Designing a nanobody against a DUF3301 domain-containing protein

The target is a DUF3301 domain-containing protein from Gammaproteobacteria.

Target sequence: MTWLMILLMLAAPAIAYWSAGRAAAELAVHHGRRACYHAGVQWLDQSVHLVKVRLRRSESGWLGWERHFRFEYSSGGEDRRAGLVIMHGRALAGLVGPMPEEASVH

Starting nanobody, numbered sequentially along the chain, as is the target: EVQLVESGGGLVQPGGSLTLSCAASGFTFSIAQMAWYRQAPGKKRELVAGINFLGSTKYMDSVKGRFTISRDNAKNSVYLQMNSLRAEDTAVYYCAAILYTDDNSSYWGQGTLVTVSS

In silico complex, binder last:
Amino acid sequence: MTWLMILLMLAAPAIAYWSAGRAAAELAVHHGRRACYHAGVQWLDQSVHLVKVRLRRSESGWLGWERHFRFEYSSGGEDRRAGLVIMHGRALAGLVGPMPEEASVH
Amino acid sequence: EVQLVESGGGLVQPGGSLTLSCAASGFTFSIAQMAWYRQAPGKKRELVAGINFLGSTKYMDSVKGRFTISRDNAKNSVYLQMNSLRAEDTAVYYCAAILYTDDNSSYWGQGTLVTVSS
């Protein structure tokens, strides 16, 4: 009985960790999609992949999980290029993605 | 309000060197992708060099090995070191900030003229 209650109390932080990771992934998909639309490239697979997690303090000073999400896009339809969305908790900490190669006024 | 102010342009002889600077304000510089574009008369504005917030760089093929982009997040500045300049590098050079936040916007400076002529 007592050790079961201890196990349940340990489950709460684990569930919170995984829930935060899922929320961050959903936000990373949003940011990656917008970056691809802005740059005029095709986002491949419509998903992101978690490739790195570390504990970091943000510029505003709060401690949280920094997660690196990889996404893939195509600029010409036959290439596959990688981008990266970096989240600190639910905040966008950075994005590595496509840059427009030409900035035509059209 | 976002401001990008280019400086360092001018007249230089072929084979010479020039350093362009761009001072940025009005946005979170540390997460922005920064780039230099150029536009010669009668041509489209083209990407010359870009640098992401992690410091990774990319260059157009014709400038690889001659131009170096860098950033200084403490000074909110991005630089373009141009070496071995050629007449075809003559253009107006624009600093650009590519932000992937709420409005996913690109912002541009007013440009600085670089002329490479004998």

Every structure and every change in binding described here is computed, not measured.

The S56N/T101V/D102E/N104D mutant looks like a step backward in predicted binding. In the starting design, the backbone of binder D102 in CDR3 hydrogen-bonds to target R34, which binder T101 and N104 only graze. Extra negative charge near an arginine might seem helpful, but the mutant cannot be placed reliably on the target, so its contacts are unknown. The starting design remains the current lead.

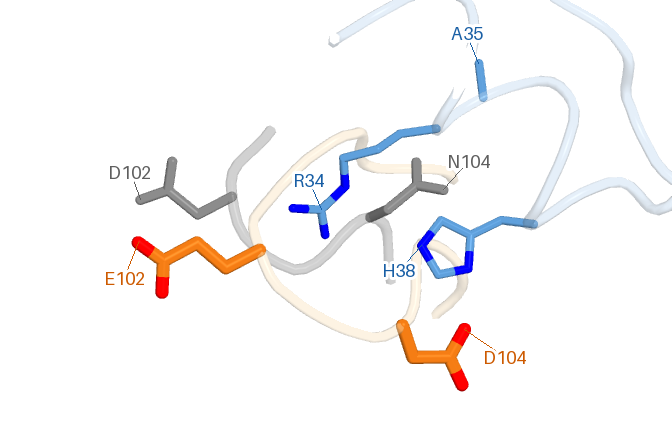
D102E and N104D near target R34, A35 and H38, with old side chains gray, new ones orange and target residues blue. Each close-up shows one of several predicted models, with close polar atoms joined by dashes; only those that persist from model to model count as bonds in the text.

With I31Q/F53P/L54D/Y100L, the modelled complex seems more loosely bound. All four original residues make nonpolar contacts: binder I31 with target A93, F53 with target I86 and G94 to V96, L54 with target V96, and Y100 with target A35 and L95. No dependable pose emerges, but removing two rings and adding polar groups plausibly suits this greasy surface poorly.

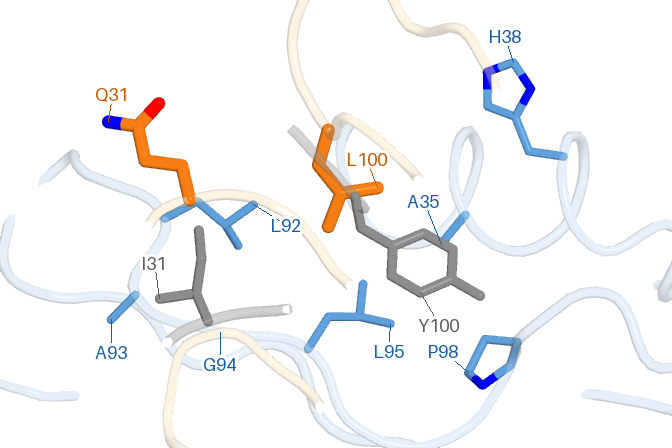
Y100L and I31Q, with target A35, A93, L95 and P98.

My guess from the prediction is that Y100T/T101Q/S105H weakens binding. Binder Y100 rests on target A35 and L95 and hydrogen-bonds to the backbone of target P98. Threonine keeps a hydroxyl but is probably too short to do both jobs, although the mutant's placement is uncertain.

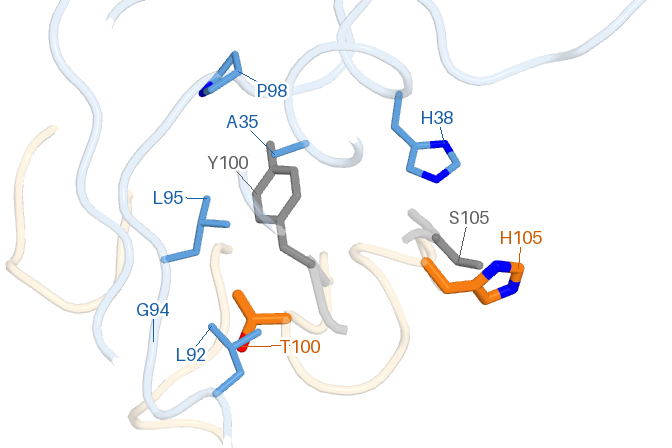
Y100T and S105H, with target A35, H38, L95 and P98.

Honestly, the Q33M/Y100F/N104D mutant looks like a predicted setback. In the current lead, binder Q33 in CDR1 hydrogen-bonds to the backbone of target G97, beside the bond from binder Y100. Methionine and phenylalanine keep the bulk but lack the polar groups, a possible explanation that the unsettled pose cannot confirm.

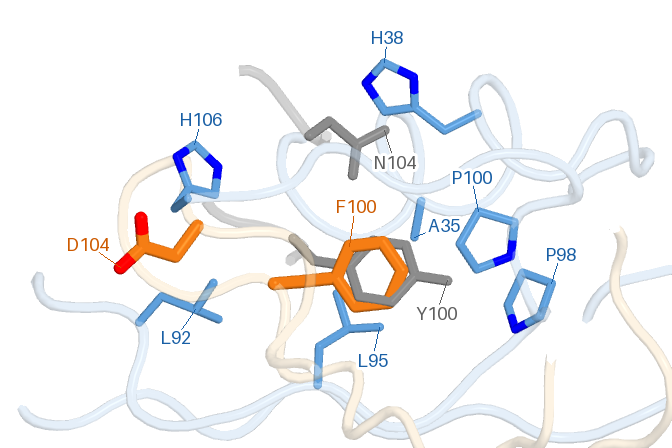
Y100F and N104D, with target A35, H38, L95 and P98.

With G50M/S106Y, the complex is predicted to be looser. Binder G50 in CDR2 only brushes target M99, as binder S106 in CDR3 does target H38. Much larger side chains may crowd these spots, but there is no trustworthy structure to check.

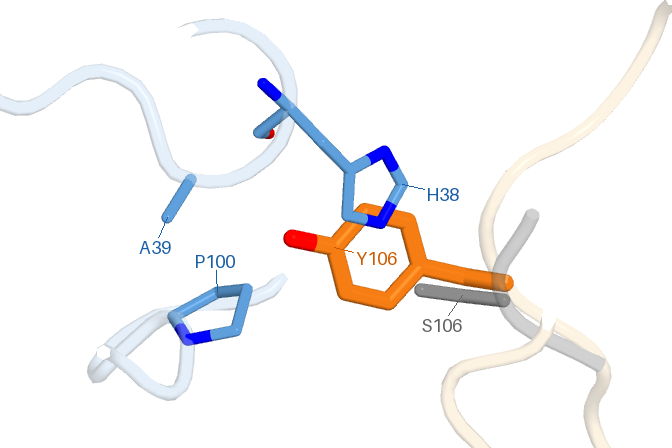
S106Y laid onto the earlier design's pose, beside target H38, A39 and P100.

My expectation is that M34V/F53M/L54Y/N104M leaves binding about unchanged. Binder F53 and L54 in CDR2 cover the target strand around V96, and methionine and tyrosine could preserve that largely nonpolar cover. The mutant's pose is unresolved, and the current lead stays.

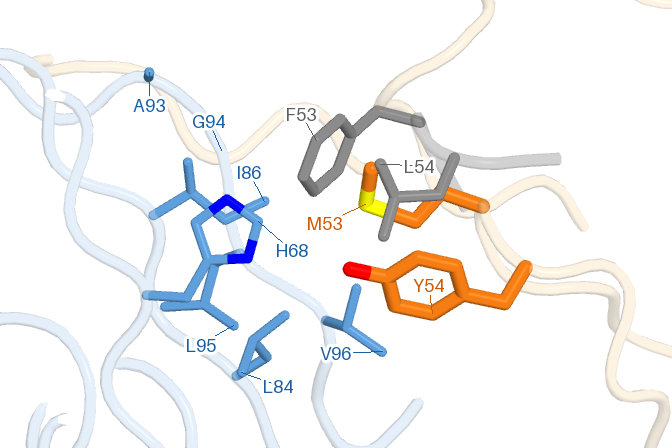
F53M and L54Y, with target I86, G94, L95 and V96.

The Q33I/K58V/N104E mutant looks like a loss in computed binding. Replacing binder K58 removes a positive charge close to target R81, which ought to ease repulsion. However, isoleucine has no amide to offer the backbone of target G97, as binder Q33 does. That cost may dominate, though the new contacts cannot be read reliably.

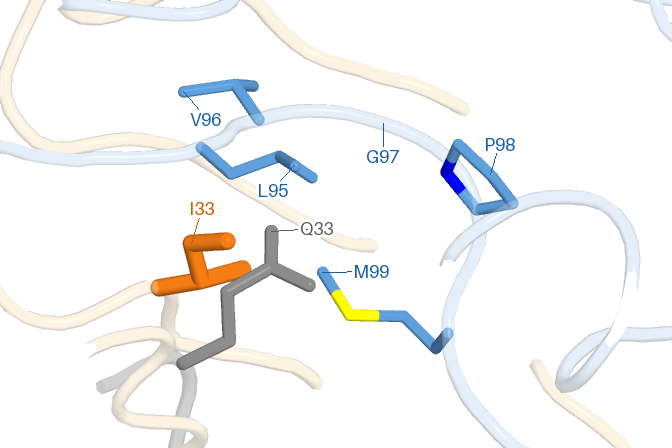
Q33I beside target V96, G97, P98 and M99.

With I51W/D102Q, the predicted complex seems less tightly held. Binder I51 hardly reaches target M99, and binder D102 bonds to target R34 through its backbone, which glutamine could also do. With no clear pose for the mutant, the contacts do not explain this result.

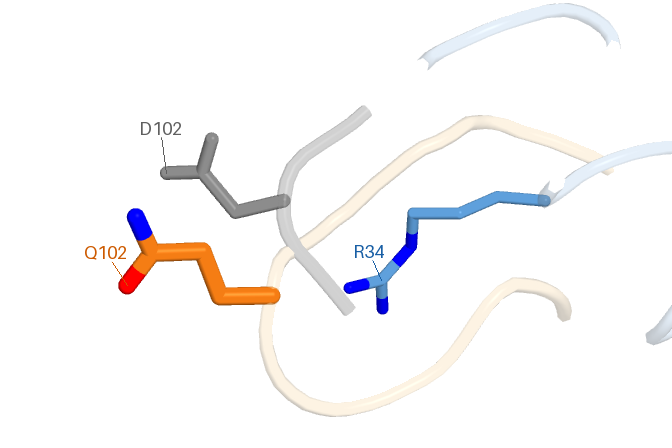
D102Q beside target R34.

My reading of the prediction is that S30W/N52Y leaves binding much as it is. Binder S30 hydrogen-bonds to target E59, and binder N52 leans on target V96. Where the two new rings would lie is uncertain, and the starting design is still the current lead.

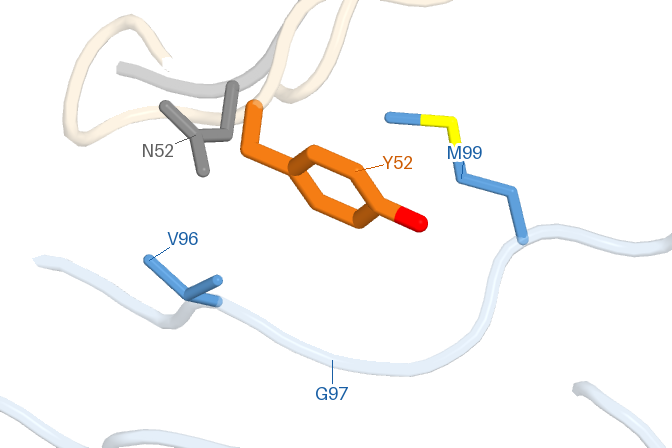
N52Y laid onto the earlier design's pose, beside target V96, G97 and M99.

The F53I/K58R/N104F mutant looks like a large improvement in predicted binding. Binder I53 sits on target G94 and V96, covering less than the phenylalanine did. Binder R58 remains near the like-charged target R81 but now forms a salt bridge with target E101. In CDR3, F104 lies against target H38, whereas asparagine only skimmed target R34.

Elsewhere, binder Q33 settles onto target V96 and G97, and binder Y100 onto G97, while binder I31 loses its packing on target A93. The salt bridge and the ring on the helix may secure different parts of the interface, but no single edit can take the credit. This mutant becomes the current lead.

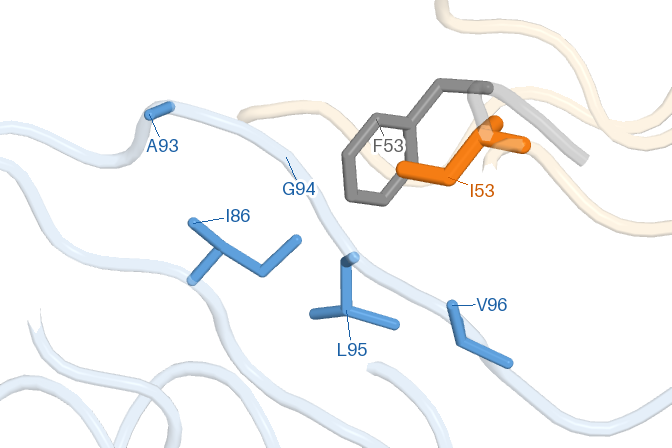
F53I, with target I86, G94, L95 and V96.

With Q33L/G50A/R58G/D103P, the modelled complex seems more weakly bound. Binder L33 keeps its contact with target M99 but gives up target V96 and the hydrogen bond to G97, and binder G58 cannot bridge to target E101. The pose shifts, and framework residues Y37, K44 and R45 lose their polar links to target P100, E102 and A103. New packing by binder L47 and I98 apparently fails to compensate.

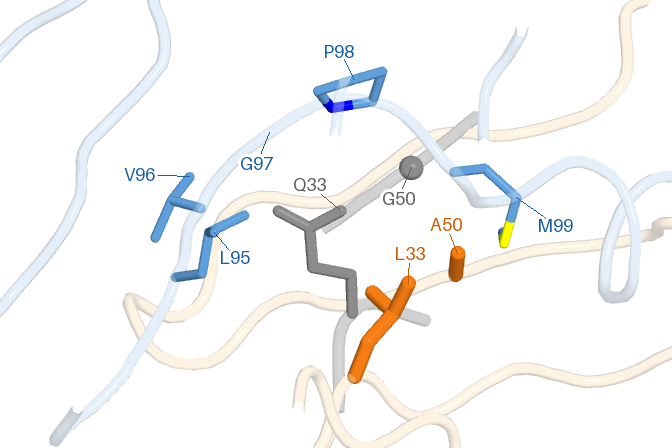
Q33L and G50A, with target V96, G97 and M99.

My guess from the modelling is that Q33Y/N52A/I53D/Y100L weakens binding greatly. The edits replace both binder residues that bond to the backbone of target G97 and P98, and put a charge where binder I53 meets the nonpolar target G94 and V96. Either change could be costly, and no credible pose remains.

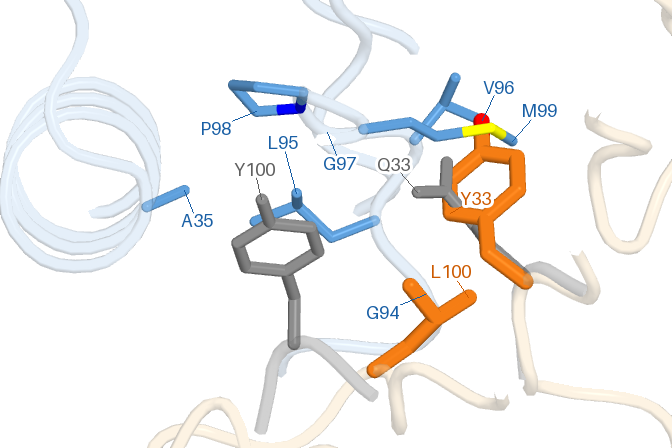
Q33Y and Y100L laid onto the earlier design's pose, with target A35 and G94 to M99.

The N52D/T101V mutant looks like a step forward in the prediction. Binder D52 rests on target V96 just as asparagine did. Binder T101 had no lasting contact, but valine, with a methyl in place of the hydroxyl, fits against target L92 and G94. Binder F104 also gains target R34 and A35, while binder L54 leaves target V96. The added nonpolar packing is a likely reason, though the edits are not tested apart. Both enter the current lead.

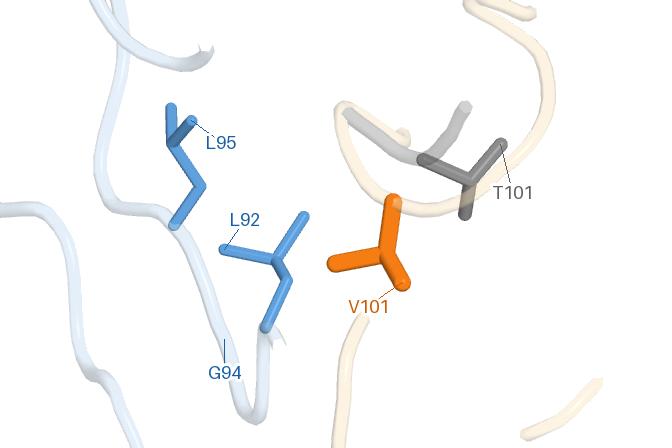
T101V beside target L92, G94 and L95.

With L54N/Y100I, the computed complex seems far more loosely bound. Binder Y100 spans from target A35 and A39 on the helix to L95, G97 and P98. Isoleucine reaches only target L92 and L95 and loses the hydrogen bond. Binder position 54 trades target I86 for V96, and binder Q33 moves its bond from target G97 to P98. New hydrogen bonds from binder D52 and R58 appear not to repay the loss.

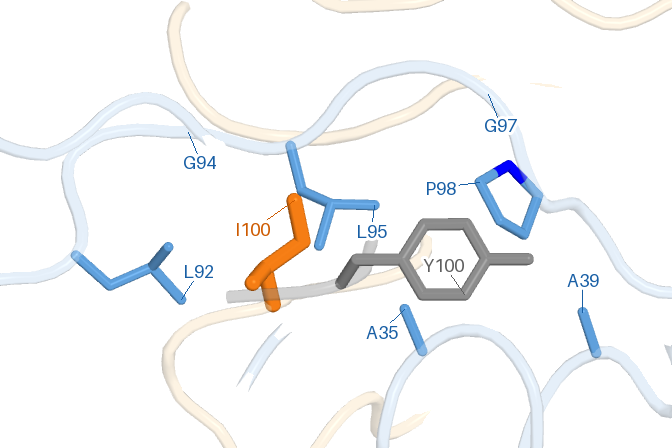
Y100I, with target A35, A39, L92, L95 and P98.

I expect that L54P/Y100F weakens binding sharply. Phenylalanine lacks the hydroxyl that binder Y100 can offer the backbone of target P98. Proline replaces a leucine lying on target I86 and may also distort CDR2. The pose is too uncertain to suggest which matters more.

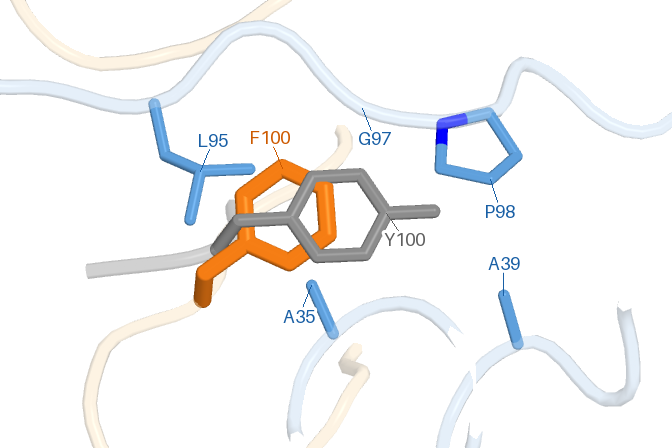
Y100F laid onto the earlier design's pose, with target A35, A39, L95, G97 and P98.

Honestly, the I51N/D52G/I53V/F104L mutant looks like a long step backward in predicted binding. It shrinks binder D52 and I53, which cover the target strand from G94 to V96, and removes the ring lying on target R34, A35 and H38. Thinner packing on both patches is a reasonable inference, though the mutant has no well-defined placement.

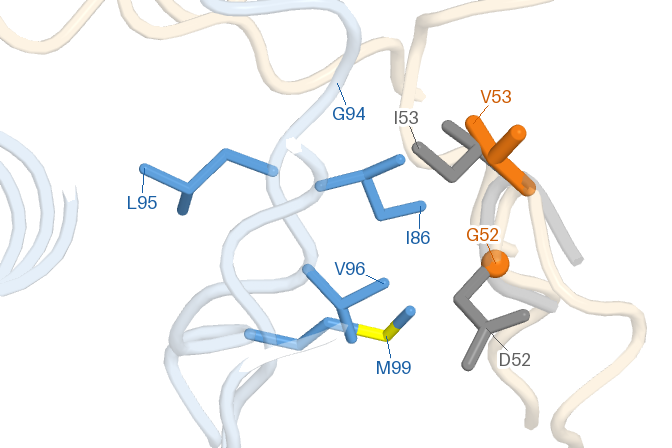
I53V and D52G laid onto the earlier design's pose, with target G94, L95 and V96.

With I31K/D102E/S105G/S106T, the modelled complex seems more tightly bound. Binder I31 only grazed target A93, whereas lysine forms a salt bridge with target E59 in a loop. Binder E102 also comes near that glutamate, presumably unfavorably, and binder G105 and T106 just brush target H38. Binder L54 returns from target I86 to V96, and F104 lets go of target A35. The salt bridge is the most evident gain, though it is not isolated. All four edits pass into the current lead.

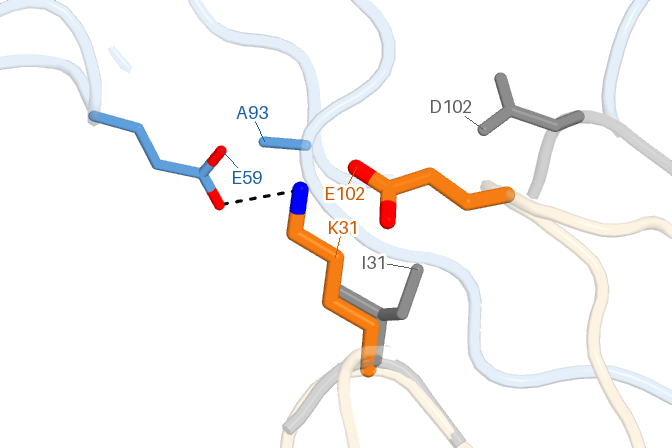
I31K and D102E, with target E59 and A93.

My reading of the model is that I53F/Y100V/V101F/F104T weakens binding greatly. Binder F53 adds target I86, F101 lies on target L92 and A93, and T104 hydrogen-bonds to target R34 while staying on H38. Binder V100, however, keeps only target L95, giving up A35, G97 and P98. That loss probably outweighs the new contacts.

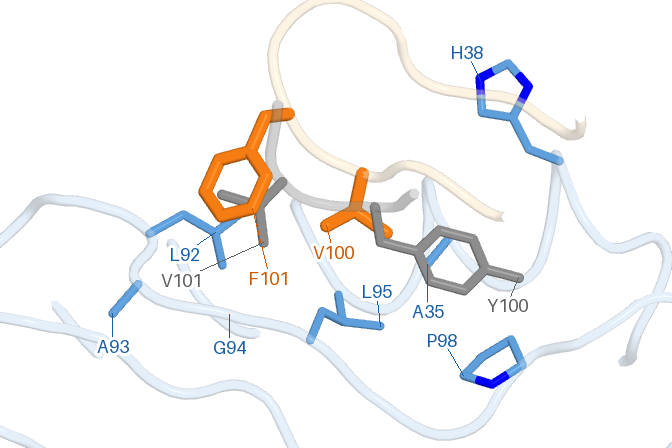
Y100V and V101F, with target A35, L92, A93, L95 and P98.

The K31L/Y100I/V101Y mutant looks like a step down in predicted binding. Binder L31 cannot form the salt bridge with target E59. Binder I100 abandons the tyrosine's contacts and takes over target L92 and G94, where binder V101 sat, while Y101 finds no stable partner. Each loss may contribute, and none of these edits is kept.

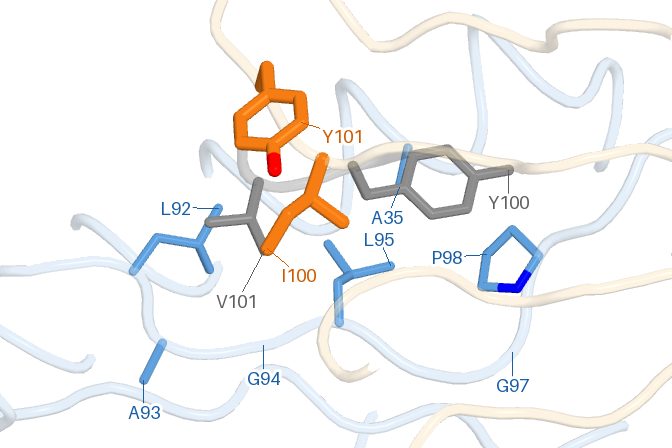
Y100I and V101Y, with target A35, L92, G94, L95 and P98.

The best design overall carries I31K/N52D/F53I/K58R/T101V/D102E/N104F/S105G/S106T. It is predicted to bind far better than the start, and its interface is modelled with confidence.

Final sequence: EVQLVESGGGLVQPGGSLTLSCAASGFTFSKAQMAWYRQAPGKKRELVAGIDILGSTRYMDSVKGRFTISRDNAKNSVYLQMNSLRAEDTAVYYCAAILYVEDFGTYWGQGTLVTVSS

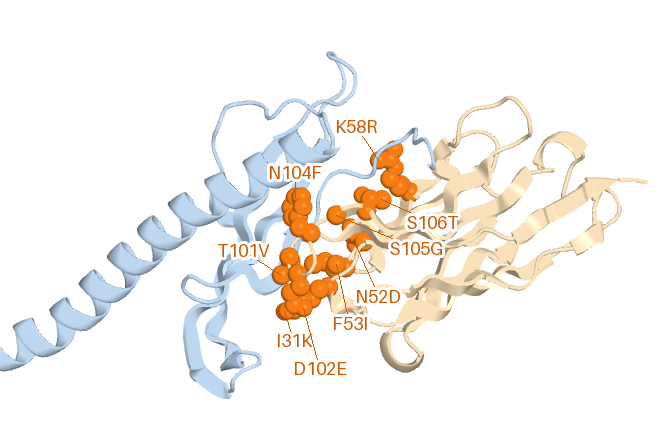
The whole final complex, with the target pale blue, the binder pale orange and side chains that differ from the start as orange spheres.

The predictions favor a binder that covers the target's strand from L92 to V96 with nonpolar side chains and hydrogen-bonds to the backbone of the loop that follows. At the center are binder Q33, bonded to target G97, and binder Y100, which spans helix and strand and bonds to target P98. Binder I53, L54 and V101 supply aliphatic cover for the strand, and I98 meets target M99. Framework residues Y37, R45, L47 and W108 hold the target from P100 to A103.

Around this core, the favored designs place an aromatic ring at binder 104 against target R34 and H38, and positive side chains at binder 31 and 58 opposite target E59 and E101.

The predictions argue against replacing binder Q33 or Y100, since every mutant that does so fares worse, even with phenylalanine at 100. They also disfavor mutants with aspartate or proline at binder 53 or 54, and those that give up either salt bridge. Because the edits always come in groups, each of these preferences is an inference from combinations.